The target is a bacterial helix-turn-helix domain-containing protein: MNMKISQDMKRKFALVNALSKTEKPSLQDLHKATNIPESTIKRQLAALRDEFGMNILFVRESTGERGATGYYMLTDWGILDRSSFLNRYGKL

The starting binder is an antibody Fv: VH: QVQLVQSGAEVKKPGASVKVSCKASGYTFTNYVIHWVRQAPGQGLEWMGYIVIFIADVKYNEKFRGKATMTSDTSASTAYMELSSLRSDDTAVYYCARGYQSSGDMPYWGQGTTVTVSS VL: DIVMTQSPSTLSASVGDRVTITCKASQDVSHEVAWYQQKPGKAPKLLISDASYLQSGVPSRFSGSGSGTEFTLTISSLQPDDFATYFCQQYYSLPFTFGQGTKLEIK

Folding the sequences together gives this model.
Amino acid sequence: MNMKISQDMKRKFALVNALSKTEKPSLQDLHKATNIPESTIKRQLAALRDEFGMNILFVRESTGERGATGYYMLTDWGILDRSSFLNRYGKL
Amino acid sequence: QVQLVQSGAEVKKPGASVKVSCKASGYTFTNYVIHWVRQAPGQGLEWMGYIVIFIADVKYNEKFRGKATMTSDTSASTAYMELSSLRSDDTAVYYCARGYQSSGDMPYWGQGTTVTVSS
Amino acid sequence: DIVMTQSPSTLSASVGDRVTITCKASQDVSHEVAWYQQKPGKAPKLLISDASYLQSGVPSRFSGSGSGTEFTLTISSLQPDDFATYFCQQYYSLPFTFGQGTKLEIK
């Protein structure tokens, strides 16, 4: 597939794919799915919130675990249409 | 803008229960968590737990598990906290607060609900 | 549970003074510390997030610093409106915990 989008946008769309396809993705799961460094992932999630109006919660999980343990949940696609996005970019 | 309005003050006897409401406006209610924080007279702040509205999942501070029950009604954009088997040391101001999407700091607070438990 | 220990418990200072309040975490909380101001009869007001990020509408005389286990809130030139109790809060791990508070009294 010949996608004419910037590298930055490819990273953003890869994260949206990972959020939509991975059950309860941790920060590490998002890294593994996209090969994007974890610090870059956090900045890109913030950008998805700001640029696309997406709502991306961090849900803390497991009694007994410590620190920033939890998963990300995409609860609102903002200005993006889920079916159109996955149809066009779901294989990134 | 974001607003949280809590139900009014309550005076209860030991052994009773109380349900405090927290009505949200100015944002998409299901997209955020609601925290509950208590403050006993002359004391500091104590985090009681939060509810992830979207999935109705509650994370309690274990100190309050069994004492507090946190629920929500999405059609009314309202969060609730019920305290059971009230004792005099449950006398406090109870706050609801809304956080950010990913962090646990709390930029928006309700006005507080004073619950007084006396015989 | 992560214990947040504030010092001092009470601080008396004059208008114009530079004051510093400290908060020590019992274990590493990275930068995930907030500072709140509370006046009698009012809900807490968020001043600072992520140890140092000043909230919108908060006067620039307030600043925060620190990471790991030690954090400070500084008021560079104390104003009469700053009379209040101040709390730190960690949100690194559940349960979230607050410091015991620092009452700032203006002489």

Binder residues carry the prefix H: (heavy chain) or L: (light chain), target residues carry none, and numbering is sequential along each chain. In the starting model, the heavy chain meets Arg49 on a helix, the strand beginning at Asn55, and a patch around Met73 and Thr75. The light chain surrounds Arg60 and reaches the loop at Arg66 and Gly67. All structures and binding effects are computed, and none has been tested by experiment.

## Variant 1

Histidine is put in place of L:Leu94, a CDR-L3 residue that rests against Arg60. The variant is predicted to bind far more weakly than the parent sequence, here the starting Fv. No reliable pose emerges, though a polar ring may suit the aliphatic stem of Arg60 less well than leucine does.

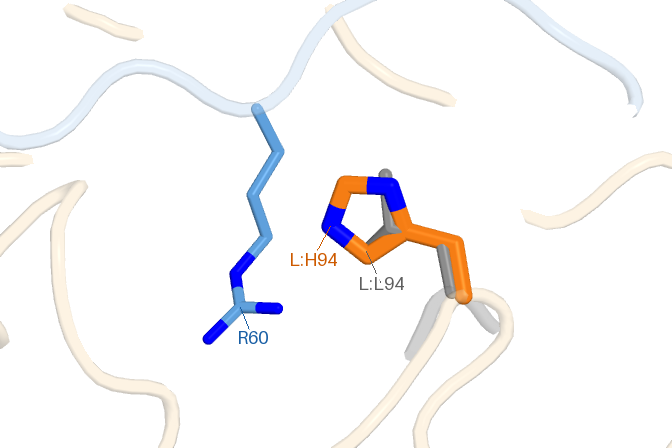
Histidine (orange) in place of L:Leu94 (gray), overlaid on the parent pose beside target Arg60 (blue). Here and below, any dashes link polar atoms that lie close in one sampled model; the text follows the consensus of the predictions, so the two can differ.

## Variant 2

This variant has alanine in place of H:Phe54, which lies against Met73 and Thr75, and aspartate in place of L:Glu32, which forms a salt bridge with Arg60. It comes out far behind in the prediction. Its placement is uncertain, and either shortened side chain could fall short of its partners.

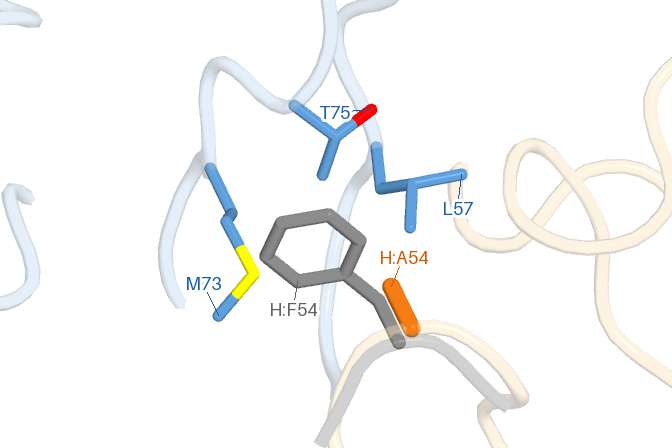
Alanine in place of H:Phe54, overlaid on the parent pose near Leu57, Met73 and Thr75.

## Variant 3

Arginine goes in place of H:Lys59 in CDR-H2, which only grazes Arg60, Glu61 and Ser62. The modelled interaction gets stronger, and this becomes the parent sequence.

The arginine hydrogen-bonds to the Arg60 backbone and lies against Glu61 and Ser62, which probably outweighs its closeness to the positive Lys24. H:Tyr50 and H:Ser102 gain hydrogen bonds with Arg60 while L:Tyr92 loses one, and H:Val52 now meets Met73.

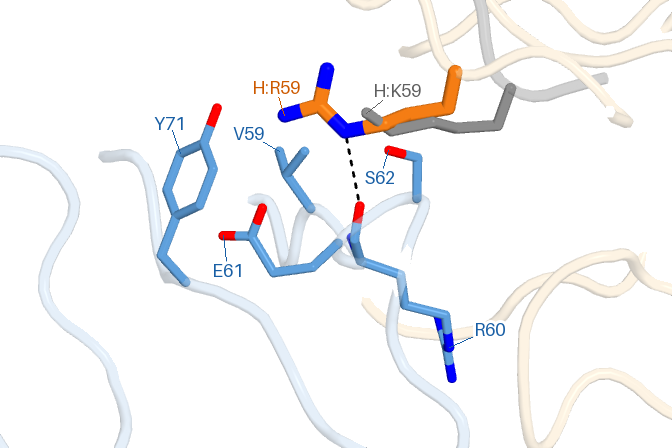
Arginine in place of H:Lys59, with Arg60, Glu61 and Ser62.

## Variant 4

The substitution is proline in place of H:Gln101 in CDR-H3. The glutamine hydrogen-bonds to Arg49, Asn55 and the Ile56 backbone, touches Leu57, and pairs its own backbone with that of Phe58. Predicted binding is much weaker, with no dependable pose. Proline lacks both a polar side chain and a backbone NH, so it probably cannot sustain this way of gripping the strand.

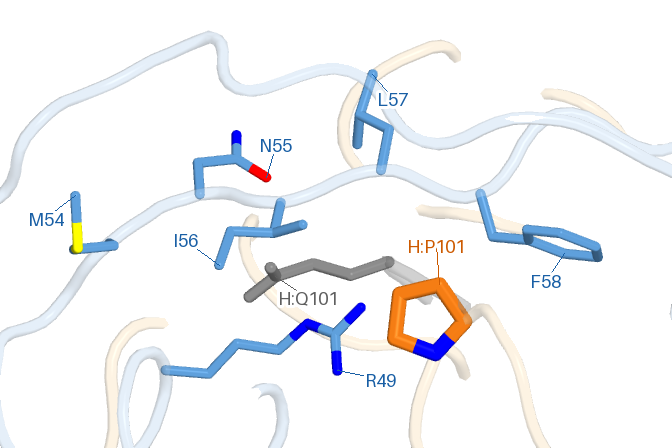
Proline in place of H:Gln101, with Arg49, Asn55, Ile56 and Phe58.

## Variant 5

Lysine stands in place of L:Tyr92, which covers Gly67 and shares a backbone hydrogen bond with Ala68. The prediction puts this variant far behind the parent sequence and leaves its position unresolved. A flexible cation may be a poor replacement for a flat ring beside a loop bearing Arg66.

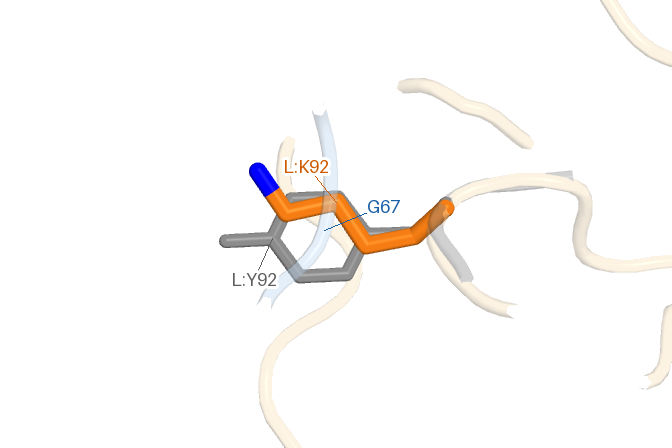
Lysine in place of L:Tyr92, overlaid on the parent pose at Gly67.

## Variant 6

Here leucine is in place of H:Ile55, a CDR-H2 residue in contact with Met73. The modelled interaction gets much weaker, and the complex has no trustworthy arrangement. The two side chains differ only in branching, and the contacts do not explain so large an effect.

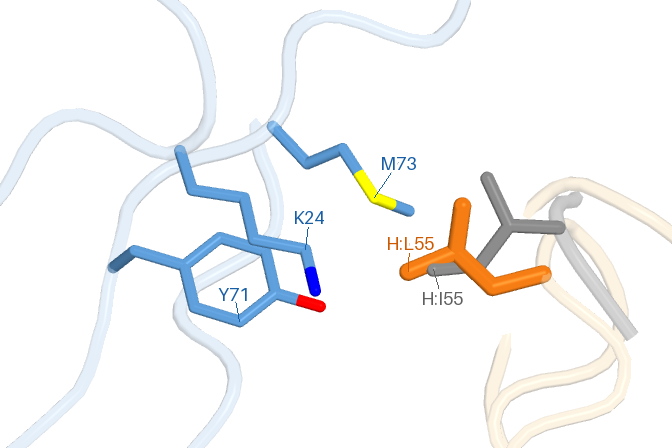
Leucine in place of H:Ile55, with Lys24, Tyr71 and Met73.

## Variant 7

Glutamine in place of H:Asn31 is paired with leucine in place of L:Phe96. The asparagine hydrogen-bonds to Thr75, Asp76 and, through its backbone, Asn55, while the phenylalanine presses against Arg60. The pair is predicted to bind far more weakly and cannot be placed reliably. Either an overlong amide or the loss of a ring beside Arg60 could be responsible.

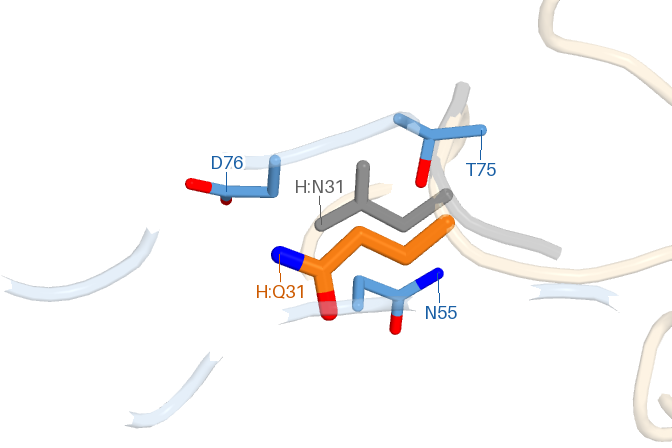
Glutamine in place of H:Asn31, overlaid on the parent pose near Asn55, Thr75 and Asp76.

## Variant 8

The variant carries valine in place of H:Gln101, which bonds to Arg49 and the strand, and isoleucine in place of L:Leu94, which now touches Arg60, Glu61 and Ser62. It falls far behind in the prediction, without a settled pose. Valine cannot make the glutamine's side-chain hydrogen bonds, although the altered branching at L:94 may also matter.

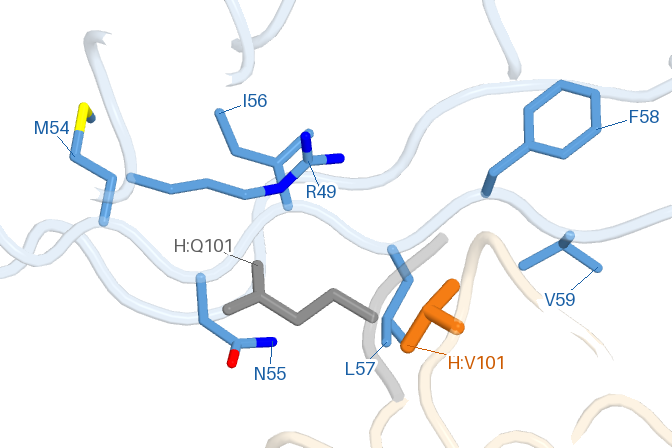
Valine in place of H:Gln101, overlaid on the parent pose near Arg49, Asn55, Ile56 and Phe58.

## Variant 9

Two neighbours change, with isoleucine in place of L:Tyr91 and arginine in place of L:Tyr92. The first tyrosine bonds to Arg60 through its backbone, and the second contacts Gly67 and Ala68. Much weaker binding is predicted, and no clear binding mode appears. As in variant 5, a cation at L:92 may be unwelcome, but its effect cannot be separated from that of the isoleucine.

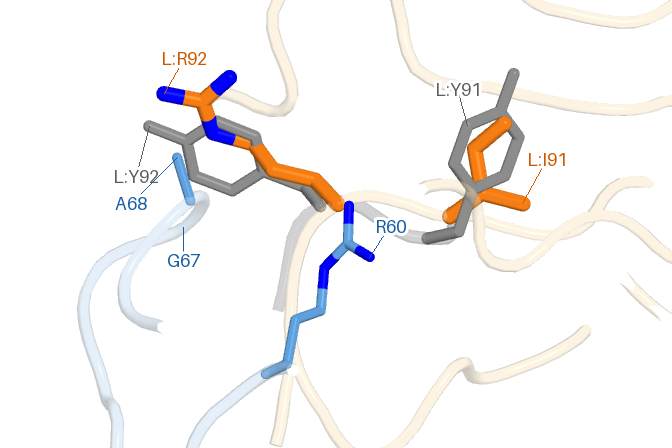
Isoleucine in place of L:Tyr91 and arginine in place of L:Tyr92, overlaid on the parent pose near Arg60, Gly67 and Ala68.

## Variant 10

Lysine returns in place of H:Arg59, together with aspartate in place of H:Ser102. The arginine contacts Arg60, Glu61 and Ser62, and the serine hydrogen-bonds to Arg49 and, by its backbone, Arg60. The variant is predicted to bind far more tightly and becomes the parent sequence.

The pose shifts. H:Asp102 forms a salt bridge with Arg49, nestles against Phe58 and Tyr72, and hydrogen-bonds to Tyr72 and, by its backbone, Lys42. H:Lys59 only brushes Arg60. H:Asn31 trades its earlier hydrogen bonds for one to the Gly53 backbone, and H:Tyr32 gains bonds to Asp50 and the Arg49 backbone. The aspartate is now the only difference from the starting Fv, so the gain over that sequence belongs to it, probably because its charge complements this basic patch.

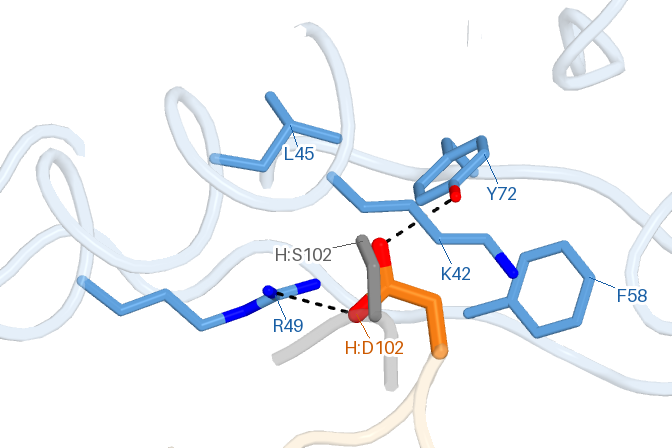
Aspartate in place of H:Ser102, with the earlier binder overlaid on the variant's pose near Lys42, Arg49, Phe58 and Tyr72.

## Variant 11

Threonine in place of H:Asp102, the partner of Arg49 and Tyr72, accompanies phenylalanine in place of L:Tyr92, which now only skims Arg66 and Gly67. The modelled interaction gets far weaker, and the pose becomes uncertain. Loss of the salt bridge is the likelier cause, though neither substitution is tried alone.

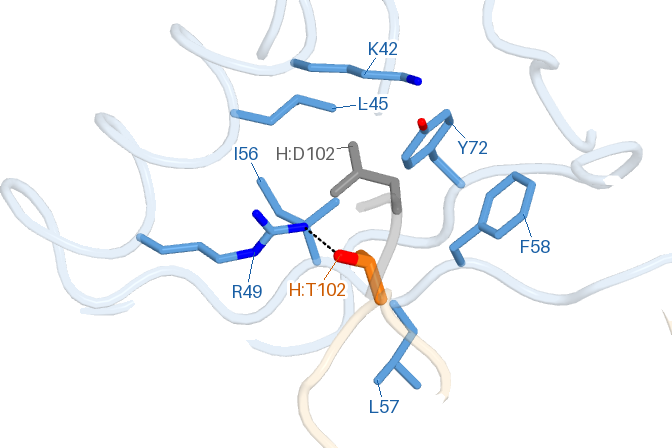
Threonine in place of H:Asp102, with Lys42, Arg49, Phe58 and Tyr72.

## Variant 12

This variant has aspartate in place of H:Tyr32, which bonds to Asp50 and the Arg49 backbone, and tryptophan in place of L:Tyr53, which leans on Arg43. In the prediction it comes out far behind.

The tryptophan keeps the Arg43 contact, but the new aspartate sits close to the target's Asp50. H:Asn31 exchanges Gly53 and Asn55 for Arg49, and H:Phe54 leaves Thr75. Repulsion between the carboxylates is a plausible cause, although the tryptophan may contribute.

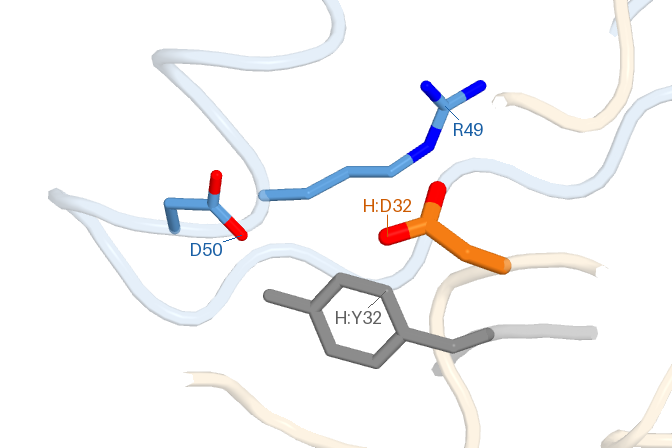
Aspartate in place of H:Tyr32, with Arg49 and Asp50.

## Variant 13

Leucine goes in place of H:Val52 and threonine in place of L:Ser93. The valine makes only glancing contact with Leu57, as does the serine with Gly64 and Glu65. Predicted binding is essentially unchanged, and the parent sequence is kept. H:Gln101 loses its Leu57 contact, but both new residues stay at the margin of the interface, which may explain the tolerance.

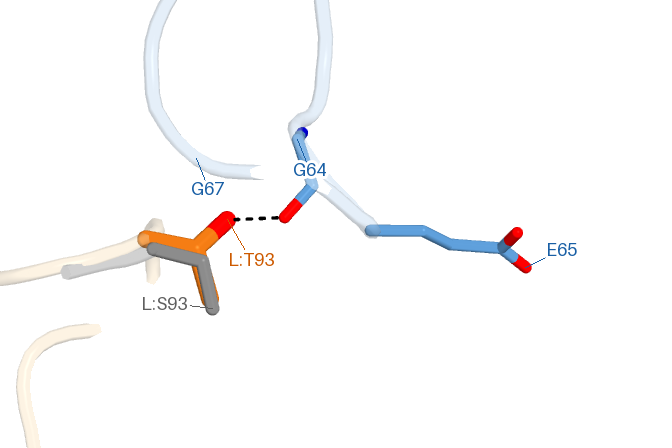
Threonine in place of L:Ser93, with Gly64, Glu65 and Gly67.

## Variant 14

Glutamine in place of H:Asn31 is now combined with histidine in place of L:Ser93. The asparagine bonds to the Gly53 backbone and touches Asn55, while the serine scarcely reaches the loop. The variant is predicted to bind much more weakly.

The glutamine keeps both contacts, and the histidine meets Arg66 and bonds to the backbones of Glu65 and Gly67. H:Tyr32 loses its bond to the Arg49 backbone, but the contacts do not readily account for so large a drop.

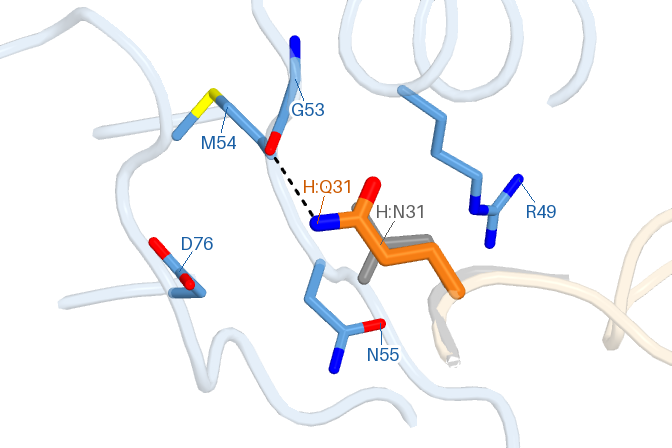
Glutamine in place of H:Asn31, with Arg49, Gly53 and Asn55.

## Variant 15

The substitutions are threonine in place of H:Val52, which grazes Leu57, and proline in place of H:Gln101, which now bonds to Arg49 and rests on Leu57 and Phe58. This variant comes out ahead in the prediction, and both substitutions pass into the parent sequence.

The threonine remains marginal, while the proline fits against Arg49 and Phe58. H:Tyr50 and L:Leu94 gain contact with Arg60, and L:Ser93 with Glu65. Unlike in variant 4, the glutamine being replaced no longer pairs with the Phe58 backbone, so proline probably costs less and may stiffen the loop beside H:Asp102. Neither substitution can be credited alone.

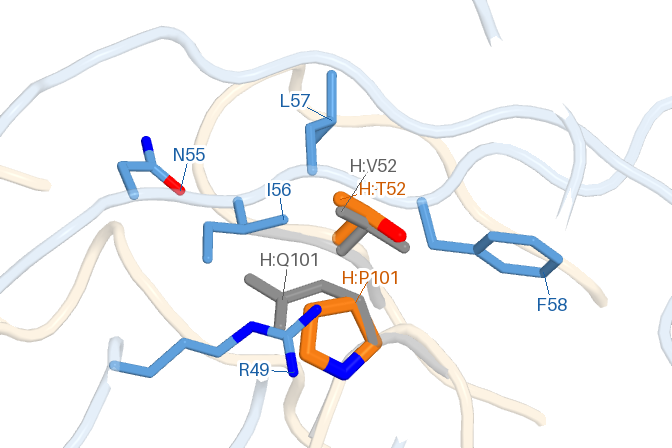
Proline in place of H:Gln101 and threonine in place of H:Val52, with Arg49, Leu57 and Phe58.

## Variant 16

Valine is put in place of H:Tyr100, which lies along the helix at Ala46 and Asp50 and hydrogen-bonds to the latter. The modelled interaction gets much weaker. Valine touches Arg49 instead, and probably suffers from having neither the ring's reach nor its hydroxyl.

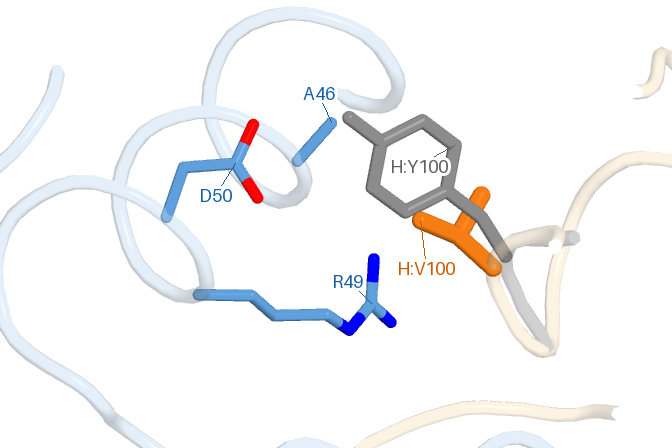
Valine in place of H:Tyr100, with Ala46, Arg49 and Asp50.

## Variant 17

Alanine in place of H:Tyr32 comes with serine in place of H:Asp102. The tyrosine contacts Arg49 and Asp50, and the aspartate engages Lys42, Arg49, Phe58 and Tyr72. The prediction leaves this variant far behind, with no reliable pose. Both substitutions remove interactions with Arg49, and either could drive the loss.

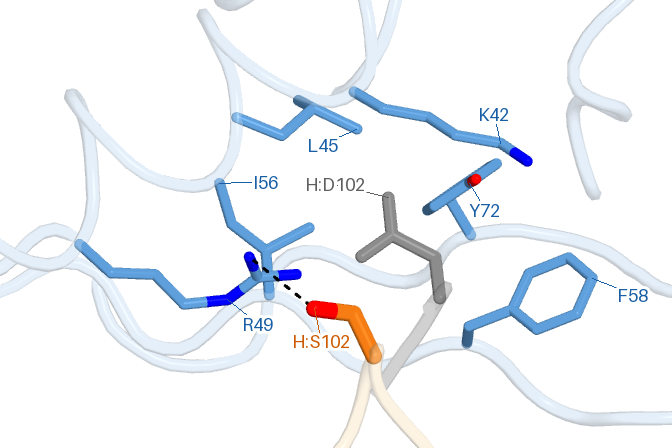
Serine in place of H:Asp102, with Lys42, Arg49, Phe58 and Tyr72.

## What the predictions favor

Variant 15 is the best overall and is predicted to bind far more tightly than the starting Fv, from which it differs by H:Thr52, H:Pro101 and H:Asp102.

Its sequence is: VH: QVQLVQSGAEVKKPGASVKVSCKASGYTFTNYVIHWVRQAPGQGLEWMGYITIFIADVKYNEKFRGKATMTSDTSASTAYMELSSLRSDDTAVYYCARGYPDSGDMPYWGQGTTVTVSS VL: DIVMTQSPSTLSASVGDRVTITCKASQDVSHEVAWYQQKPGKAPKLLISDASYLQSGVPSRFSGSGSGTEFTLTISSLQPDDFATYFCQQYYSLPFTFGQGTKLEIK

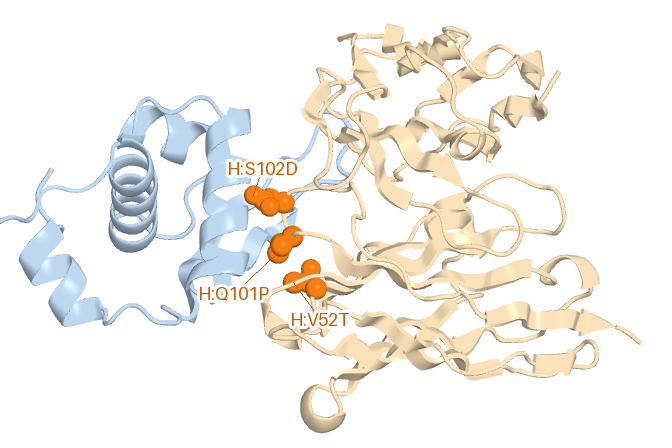
The whole final complex, with the target pale blue, the binder pale orange and the side chains that differ from the start as orange spheres.

The predictions favor an interface centred on Arg49. The clearest preferences are aspartate at H:102, bridging to Arg49 and bonding to Tyr72, and tyrosine at H:100, reaching Ala46 and Asp50. H:Tyr32 also engages Arg49 and Asp50. Proline at H:101 is favored alongside H:Asp102 and H:Thr52, but disfavored in the earlier pose, where that position pairs with the target strand.

Around this centre, the favored model sets the acids L:Glu32 and L:Asp50 against Lys42 and Arg43. Aromatic or nonpolar side chains supply much of the rest, with H:Phe54 on Leu57 and Thr75, H:Tyr50 and L:Leu94 on Arg60, and L:Tyr92 along the Arg66 loop. H:52 appears to tolerate modest changes.

Single substitutions argue against valine at H:100 and, in the earlier pose, against lysine at L:92, histidine at L:94 and leucine at H:55. With less certainty, paired substitutions argue against glutamine at H:31, an acid facing the target's Asp50, and any neutral replacement for the carboxylate at H:102.